The target is the UPAR/Ly6 domain of rat CD59 glycoprotein.

Target sequence: LRCYNCLDPVSSCKTNSTCSPNLDACLVAVSGKQVYQQCWRFSDCNAKFILSRLEIANVQYRCCQADLCNKSFEDKPNNGAISLLGKT

Starting nanobody (VHH), numbered sequentially along the chain: EVQLLESGGGLVQPGGSLRLSCAASGRTISTYVLAWFRQAPGKERELVSEIAVRGNTFYADSVKGRFTISRDNSKNTLYLQMNSLKPEDTAVYYCNALNLGSESSDDYWGQGTLVTVSS

Predicted complex (target, then binder):
């Protein structure tokens, strides 16, 4: 699985990486003006872990399970990709 | 590239205490999210506790108030202080290091250390 991998990019995230085998999802998370894009465990795709692990106070997030599916929070992944959406 | 070695497991009576250590080598883990998982026989591996890069902690409900996770970045080491141990805490305990950095996303695991709690 490949995901966009950026911490608060200026315009759009252009960096991506191949996820370690146990990281089976891509995360895009927004907290205020900050954007987080990275590989993730799909089982960890919930507000409790995202807030704790990223050490943030609030979040809107989406996890998805297709290559590069986490380009932006507003854009949904391609059809057939499993995704989770949430917020605090 | 990161190697994790757990120690401190053993046999202890109910109500006893143990301190687990996880020494990392190969790279500094100061930018890693560190965690302890455990797996009892016939059960799925479960998260016990996690400590984020800046020190925020998470505990499974079953261990809250009894276990304390900590990290020492200068020693490249993760700890788990386990107090008031119960027979249900019996498991193999695994160290996990998760790198969420911009260049790579790495997920490292140790080989585990056995904790047995019985009278």
């Amino acid at each position: 699985l490949r995901c966009y991998n950026c911490l608060d990019p200026v315009s759009s995230c252009k960096t991506n990486s191949t996820c370690s085998p146990n990281l089976d999802a891509c995360l895009v998370a927004v907290s205020g003006k900050q954007v987080y894009q990275q590989c993730w465990r799909f089982s960890d795709c919930n507000a409790k872990f995202i807030l704790s692990r990223l050490e943030i106070a609030n979040v809107q997030y989406r996890c998805c399970q297709a290559d590069l599916c986490n380009k932006s929070f507003e854009d949904k992944p391609n059809n057939g990709a499993i995704s989770l959406l949430g917020k605090t | 590239e990161v190697q994790l070695l757990e120690s401190g497991g053993g046999l202890v009576q109910p109500g006893g205490s143990l301190r687990l250590s996880c020494a990392a080598s190969g790279r500094t883990i100061s930018t890693y999210v560190l965690a302890w998982f455990r797996q009892a026989p016939g059960k799925e591996r479960e998260l016990v506790s996690e400590i984020a890069v800046r020190g925020n902690t998470f505990y499974a409900d079953s261990v809250k108030g009894r276990f304390t996770i900590s990290r020492d970045n200068s020693k490249n080491t993760l700890y788990l202080q386990m107090n008031s141990l119960k027979p249900e805490d019996t498991a193999v305990y695994y160290c996990n290091a998760l790198n969420l950095g911009s260049e790579s996303s790495d997920d490292y695991w140790g080989q585990g250390t056995l904790v047995t709690v019985s009278s």

All structures and binding effects described here are computed predictions, not experimental measurements.

Round 1 applies A52G, N56R and F58Y in the binder's CDR2 and S105N in CDR3, and the variant comes out far behind the starting design in the prediction. No reliable pose emerges, so only the original contacts can be described. Binder Ala52 rests against target Arg53 and Glu55, binder Asn56 hydrogen-bonds to target Ser52 and Glu55, and binder Phe58 covers target Lys48 and Phe49. Binder Ser105 touches target Cys39. The starting design remains the current lead.

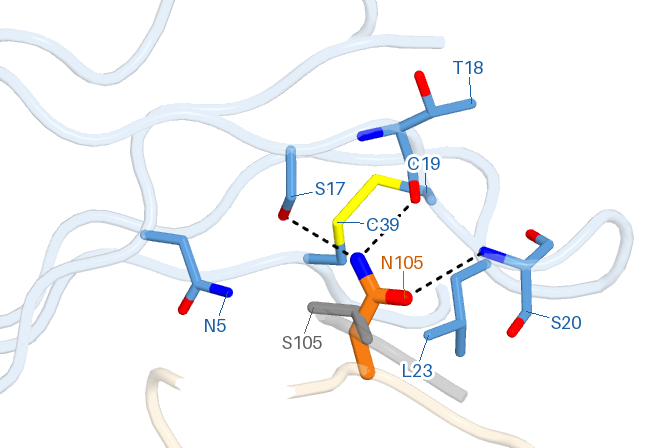
S105N near target Asn5, Ser17 and Cys39, with the old side chain gray, the new one orange and target residues blue. Each close-up shows one of several predicted models, with close polar atoms joined by dashes; the text goes by what most predictions agree on, which may be fewer bonds.

Round 2 introduces L98Y and G101Q in CDR3, a pair that is inferior by the score and is dropped. Binder Tyr98 adds a hydrogen bond to target Arg53 but gives up the leucine's contact with target Leu23. Binder Gln101 leans on target Leu7 and loses the backbone hydrogen bond that glycine makes to target Asn5. Hydrogen bonds from binder Asn56 and Asn96 also disappear, so the new contacts may not repay those displaced.

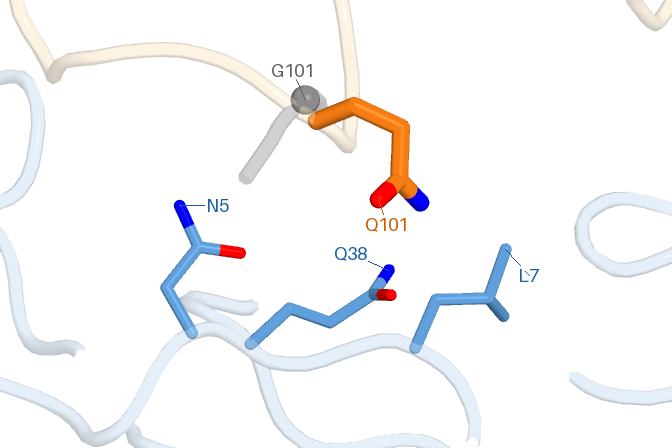
G101Q with target Asn5, Leu7 and Gln38.

In round 3, the CDR3 replacements S104P, S105E and D106Y are computed to be unfavorable and are not kept. Binder Glu105 gains hydrogen bonds to target Asn5, Ser17 and the Cys39 backbone, and binder Tyr106 settles against target Ser20. Binder Pro104 has no stable partner, while binder Leu100 loses target Gln38. The richer bonding does not explain the result; confining a charge or stiffening the loop with proline could carry a cost.

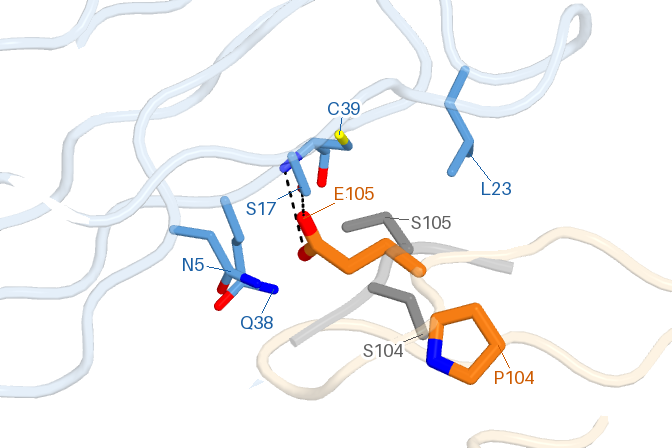
S105E and S104P with target Asn5, Ser17, Gln38 and Cys39.

Round 4 combines F58L, E103R and S105T, and the variant is superior by the score. Binder Leu58 preserves the contacts with target Lys48 and Phe49 and adds target Ser52, suggesting that a compact aliphatic group suits this helix. Binder Thr105 stays against target Cys39 and gains a hydrogen bond from its own backbone to target Ser20. Binder Arg103 only grazes target Asn5 and Ser17, and binder Arg54 loses a backbone partner, target Leu54. The three replacements share the credit and pass into the current lead.

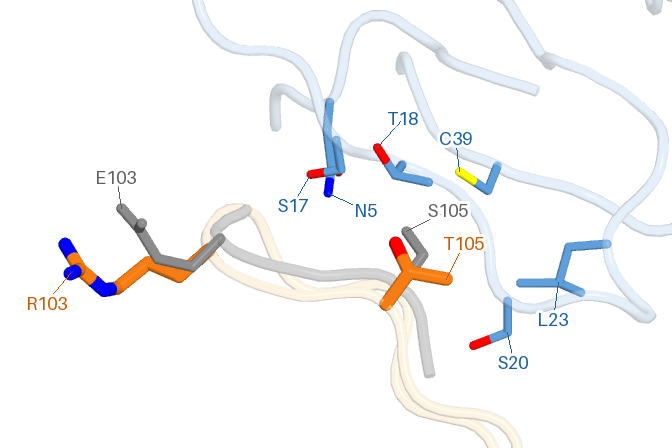
S105T and E103R with target Asn5, Ser17, Ser20 and Cys39.

Round 5 makes V33T in CDR1 with E50D and R54K in CDR2, and falls far behind the current lead in the prediction. The complex cannot be placed with confidence. In the lead, binder Val33 lies against target Arg53, binder Glu50 forms a salt bridge with that arginine, and binder Arg54 engages target Glu55. Aspartate keeps the charge but shortens the reach, and threonine makes a nonpolar contact more polar, so these conservative replacements may disturb the surroundings of target Arg53.

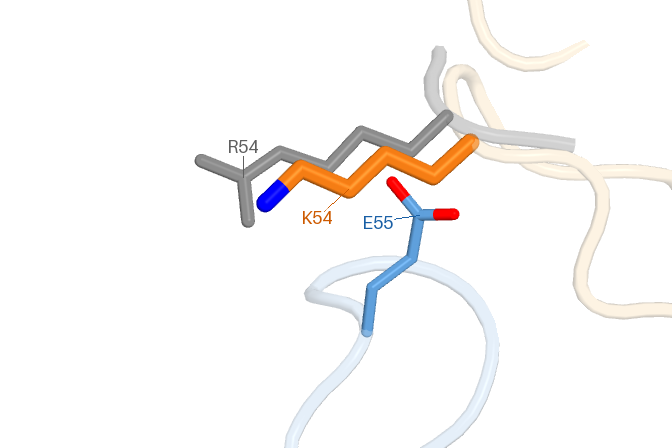
R54K beside target Glu55.

Round 6 tests G55L, N56F, L58R and G101R, which together are computed to be strongly unfavorable. No dependable pose results. Binder Gly55 and Gly101 ordinarily bond through their backbones to target Glu55 and Asn5, and large side chains may hinder such close approaches. Phenylalanine also lacks the side-chain hydrogen bonding of binder Asn56, while arginine at binder position 58 would bring positive charge near target Lys48.

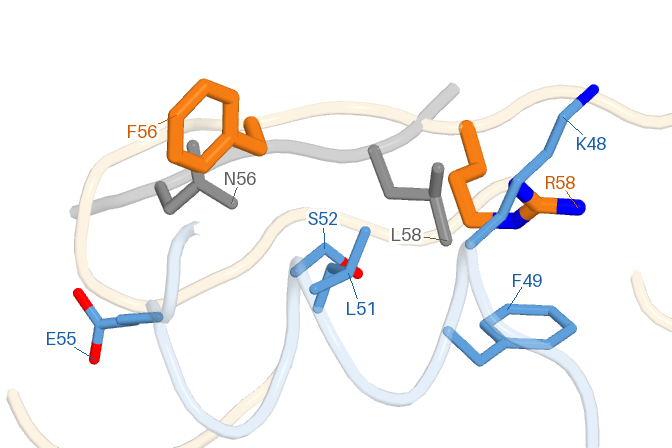
L58R and N56F with target Lys48, Phe49, Ser52 and Glu55.

With R54Y, L98M, G101D and S104K, round 7 is inferior to the current lead by the score. Binder Tyr54 retains the backbone bond and packing with target Glu55. Binder Met98 keeps target Arg53 but loses Leu23, and neither binder Asp101 nor Lys104 finds a lasting partner. Binder Ser102 gains target Cys6, but binder Asn56 and Leu100 each shed a contact. The losses at binder positions 98 and 101 echo round 2, although their effects again cannot be separated.

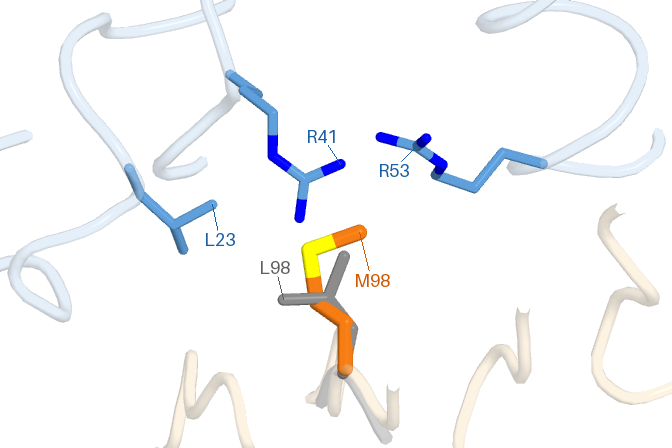
L98M with target Leu23, Arg41 and Arg53.

Round 8 places S102L, D106L and D107N in CDR3 and comes out far behind in the prediction. Binder Leu102 gains packing with target Cys6 and Leu7 and a backbone bond to target Asn5, while binder Leu106 remains peripheral. Binder Asn107 still hydrogen-bonds to target Asn22, but the neutral amide cannot keep the aspartate's salt bridge to target Arg41. That lost charge pair is a plausible cause, though it is not tested alone.

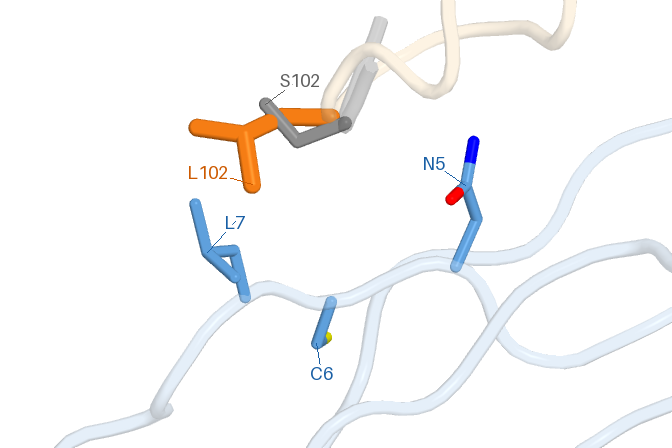
S102L with target Asn5, Cys6 and Leu7.

The replacements of round 9, N56R and L58G, are computed to be highly unfavorable. The model finds no convincing arrangement of the two proteins. Glycine removes the side chain with which binder Leu58 covers target Lys48, Phe49 and Ser52. Arginine at binder position 56 might seem a match for target Glu55, but it is probably too long to reproduce the asparagine's close hydrogen bonds.

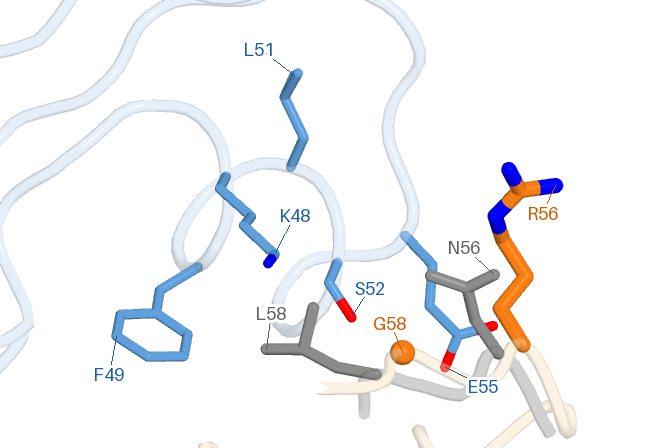
N56R and L58G with target Lys48, Phe49, Ser52 and Glu55.

Round 10 joins A52G and N56R to L98V, and the variant is far inferior by the score. Its pose is again uncertain. Beyond altering binder Asn56, it removes the methyl group of binder Ala52 from target Arg53 and Glu55 and shortens binder Leu98, which spans target Leu23 and Arg53. Every variant with N56R has fared very poorly, but always alongside other replacements. The round 4 design remains the current lead.

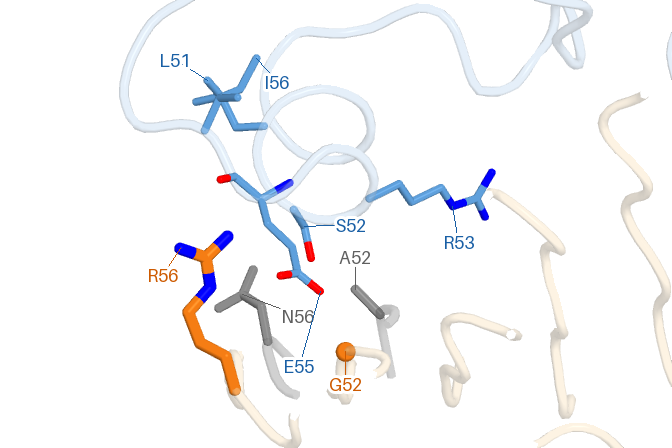
N56R and A52G with target Ser52, Arg53 and Glu55.

Round 11 pairs V53G in CDR2 with R103K in CDR3 and comes out ahead in the prediction. Both binder positions stay marginal, with Gly53 brushing target Glu55 and Lys103 brushing target Asn5, Thr15 and Ser17. Elsewhere, binder Glu50 now packs against target Phe49 and Arg53, and the backbone of binder Gly101 bonds to target Gln38, although binder Asn56 loses its hydrogen bonds to target Ser52. The benefit may therefore be indirect, arising from how the loops settle. This variant becomes the current lead.

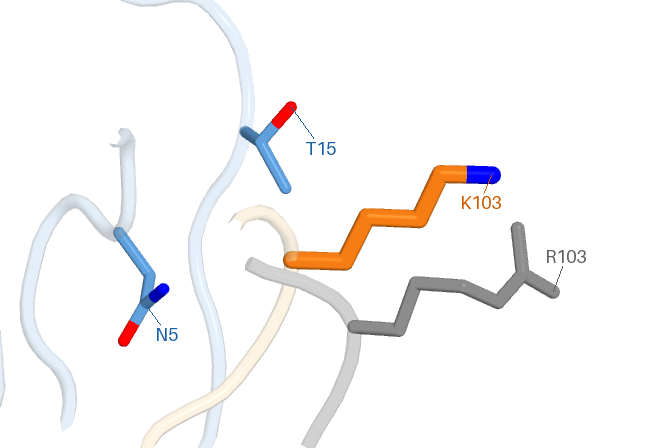
R103K with target Asn5 and Thr15.

In round 12, E50R and N56Y are computed to be very unfavorable. No credible pose is obtained. The first replacement reverses the charge of binder Glu50, so a salt bridge with target Arg53 would be expected to give way to repulsion. The second puts a bulky ring where binder Asn56 fits against target Ser52 and Glu55. Either could be enough.

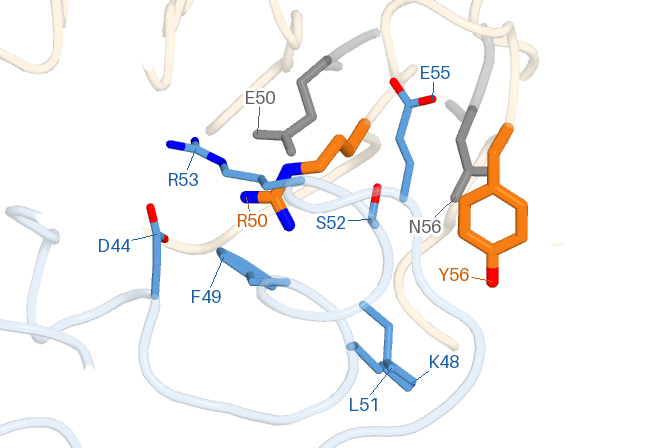
E50R and N56Y with target Phe49, Ser52, Arg53 and Glu55.

Round 13 brings together V33A, A52G, L58Y and K103E, leaving the design far behind in the prediction. The binding geometry is unresolved. Binder Val33 and Ala52 both contact target Arg53 in the current lead, so trimming them together may leave it poorly supported. Tyrosine also enlarges binder position 58 beside the target helix, while the charge reversal at binder position 103 affects only glancing contacts.

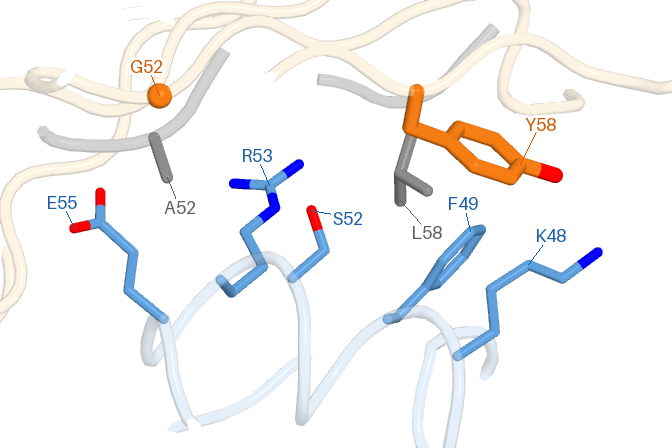
L58Y and A52G with target Lys48, Phe49, Arg53 and Glu55.

Round 14 tries N56A, L58I and T105Y, which prove inferior by the score. Binder Ala56 and Ile58 keep their packing partners, but the backbone bond from position 56 to target Glu55 is lost. In the current lead, binder Thr105 hydrogen-bonds to target Asn5, Gln38 and the Cys39 backbone. Tyrosine packs more broadly and gains a backbone bond to target Ser20, yet forfeits the bonds to target Gln38 and Cys39. Binder Leu100 and Gly101 also lose contacts, suggesting that the ring displaces its neighbors.

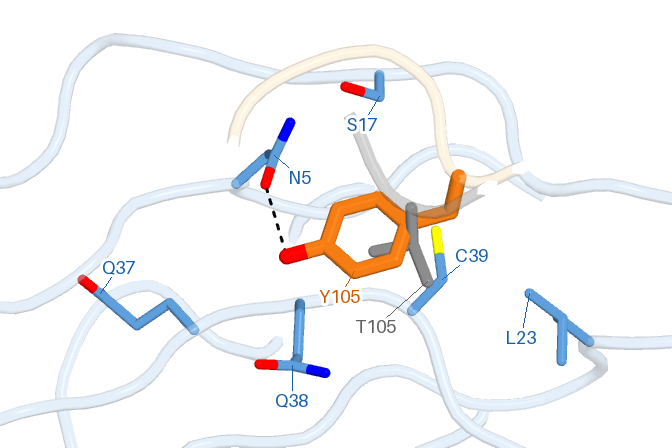
T105Y with target Asn5, Leu23, Gln38 and Cys39.

Round 15 adds Y32F in CDR1 to the reversions G53V, K103R and T105S, and the set is computed to be unfavorable. Binder position 32 has no steady contact with either ring. Binder Ser105 keeps only the packing with target Cys39, so the threonine's methyl group may help orient its hydroxyl for bonding. Binder Asn56, Asn96 and Arg103 gain hydrogen bonds, but binder Glu50 loses packing and Gly101 releases target Asn5. The current lead stands.

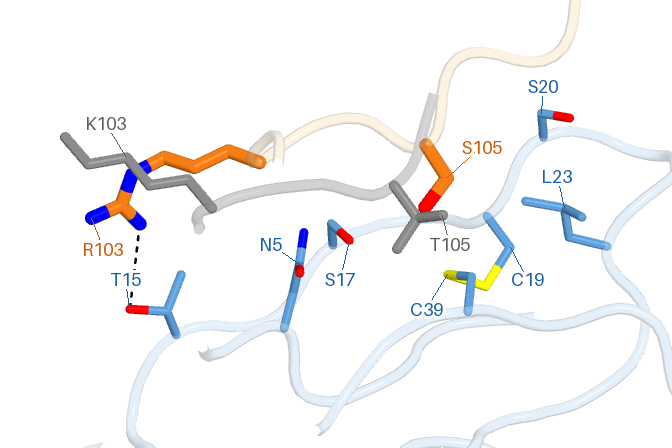
T105S and K103R with target Asn5, Ser17, Leu23 and Cys39.

With A52V, R54K, N56S and D107S, round 16 is much inferior by the score. It yields no trustworthy pose. Three replacements alter the binder residues gathered around target Glu55, where a branched valine may crowd the space occupied by Ala52. The fourth removes the salt bridge from binder Asp107 to target Arg41, as in round 8.

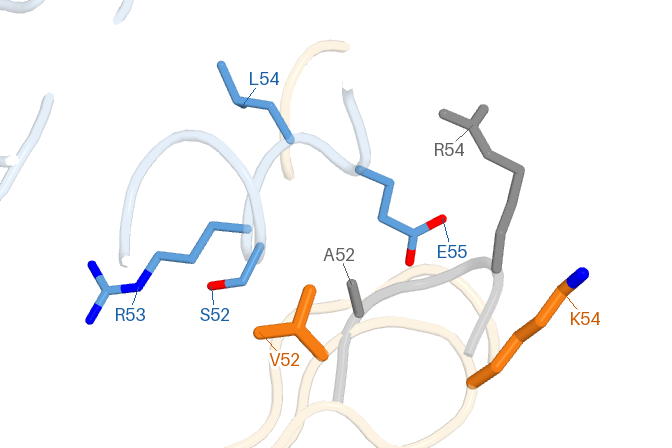
A52V and R54K with target Ser52, Arg53, Leu54 and Glu55.

Round 17 makes L58Y and L98I, and this pair comes out far behind in the prediction. Binder Tyr58 touches only target Lys48, abandoning Phe49 and Ser52. Binder Ile98 leaves target Leu23 and merely skims target Arg41 and Arg53. Binder Leu100 also loses target Trp40, and Gly101 loses target Gln38. Side-chain shape appears to matter here, since even an isomer of leucine does not reproduce its packing.

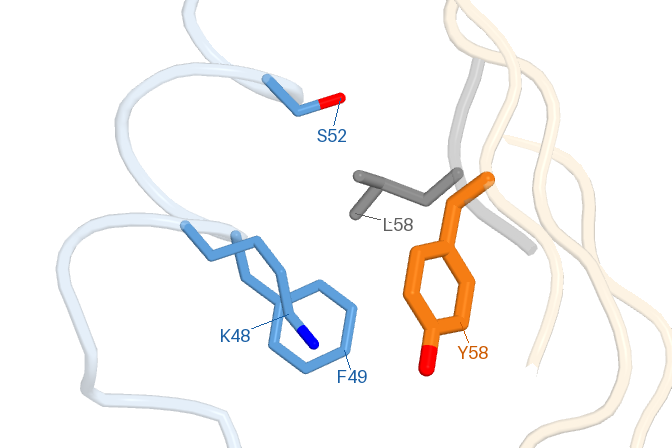
L58Y with target Lys48, Phe49 and Ser52.

Round 18 combines A52S, R54K, T57I and K103R, and is computed to be favorable. Binder Ser52 stays small and adds a hydrogen bond to target Glu55, while giving up contact with target Arg53. Binder Lys54 keeps the backbone bond and packing with target Glu55 but not the salt bridge, and its tolerance here suggests that other replacements drive the results of rounds 5 and 16. Binder Arg103 rests on target Thr15, and binder Ile57 has no steady partner. Binder Gly55 and Asn56 loosen their hold on target Glu55, whereas Asn56 regains the target Ser52 backbone and framework Arg45 bonds to target Asn22. All four replacements enter the current lead, with none isolated as the cause.

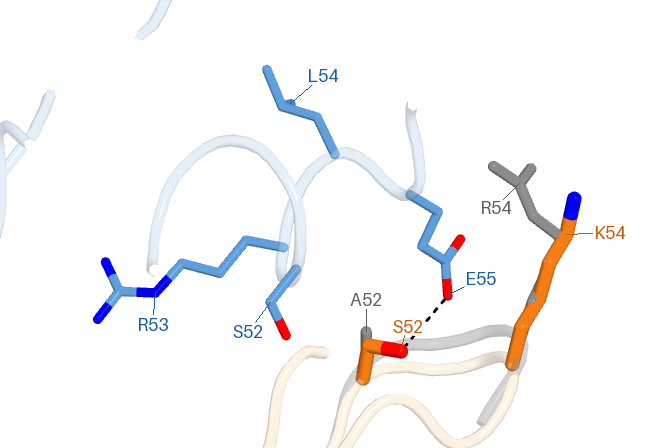
R54K and A52S with target Ser52, Arg53, Leu54 and Glu55.

The round 18 design is the best overall. It carries A52S, V53G, R54K, T57I, F58L, E103R and S105T, is far superior to the start by the score, and has a confidently predicted interface.

Final sequence: EVQLLESGGGLVQPGGSLRLSCAASGRTISTYVLAWFRQAPGKERELVSEISGKGNILYADSVKGRFTISRDNSKNTLYLQMNSLKPEDTAVYYCNALNLGSRSTDDYWGQGTLVTVSS

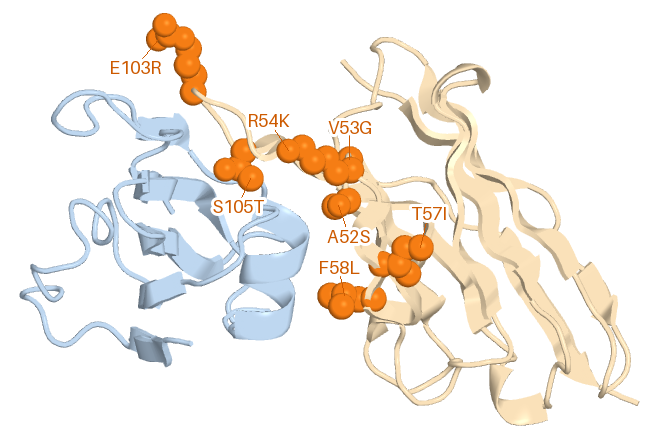
The whole final complex, with the target pale blue, the binder pale orange and side chains that differ from the start as orange spheres.

The predictions favor a binder that engages two regions of this target, although grouped replacements make each preference an inference. Along the helix from target Lys48 to Leu54, they favor glutamate at binder position 50 to pair with target Arg53, valine at 33 beside it, and leucines at 47 and 58 against target Phe49. The adjoining target Ser52 and Glu55 suit compact polar partners, namely binder Asn56 and Ser52, together with the backbone of binder position 54. In the region met by CDR3, the predictions favor leucine at 98 for target Leu23, leucine at 100 for target Gln38, Trp40 and Arg53, and glycine at 101 for backbone bonds to target Asn5 and Gln38. Threonine at binder position 105 links target Asn5, Gln38 and Cys39, and aspartate at 107 pairs with target Arg41.

The predictions disfavor variants that alter the acids at binder positions 50 and 107, put bulky residues at 56, put tyrosine, arginine or glycine at 58, or replace binder Leu98 or Gly101. Extra contacts from a larger side chain are a poor guide when they come at the expense of these existing ones.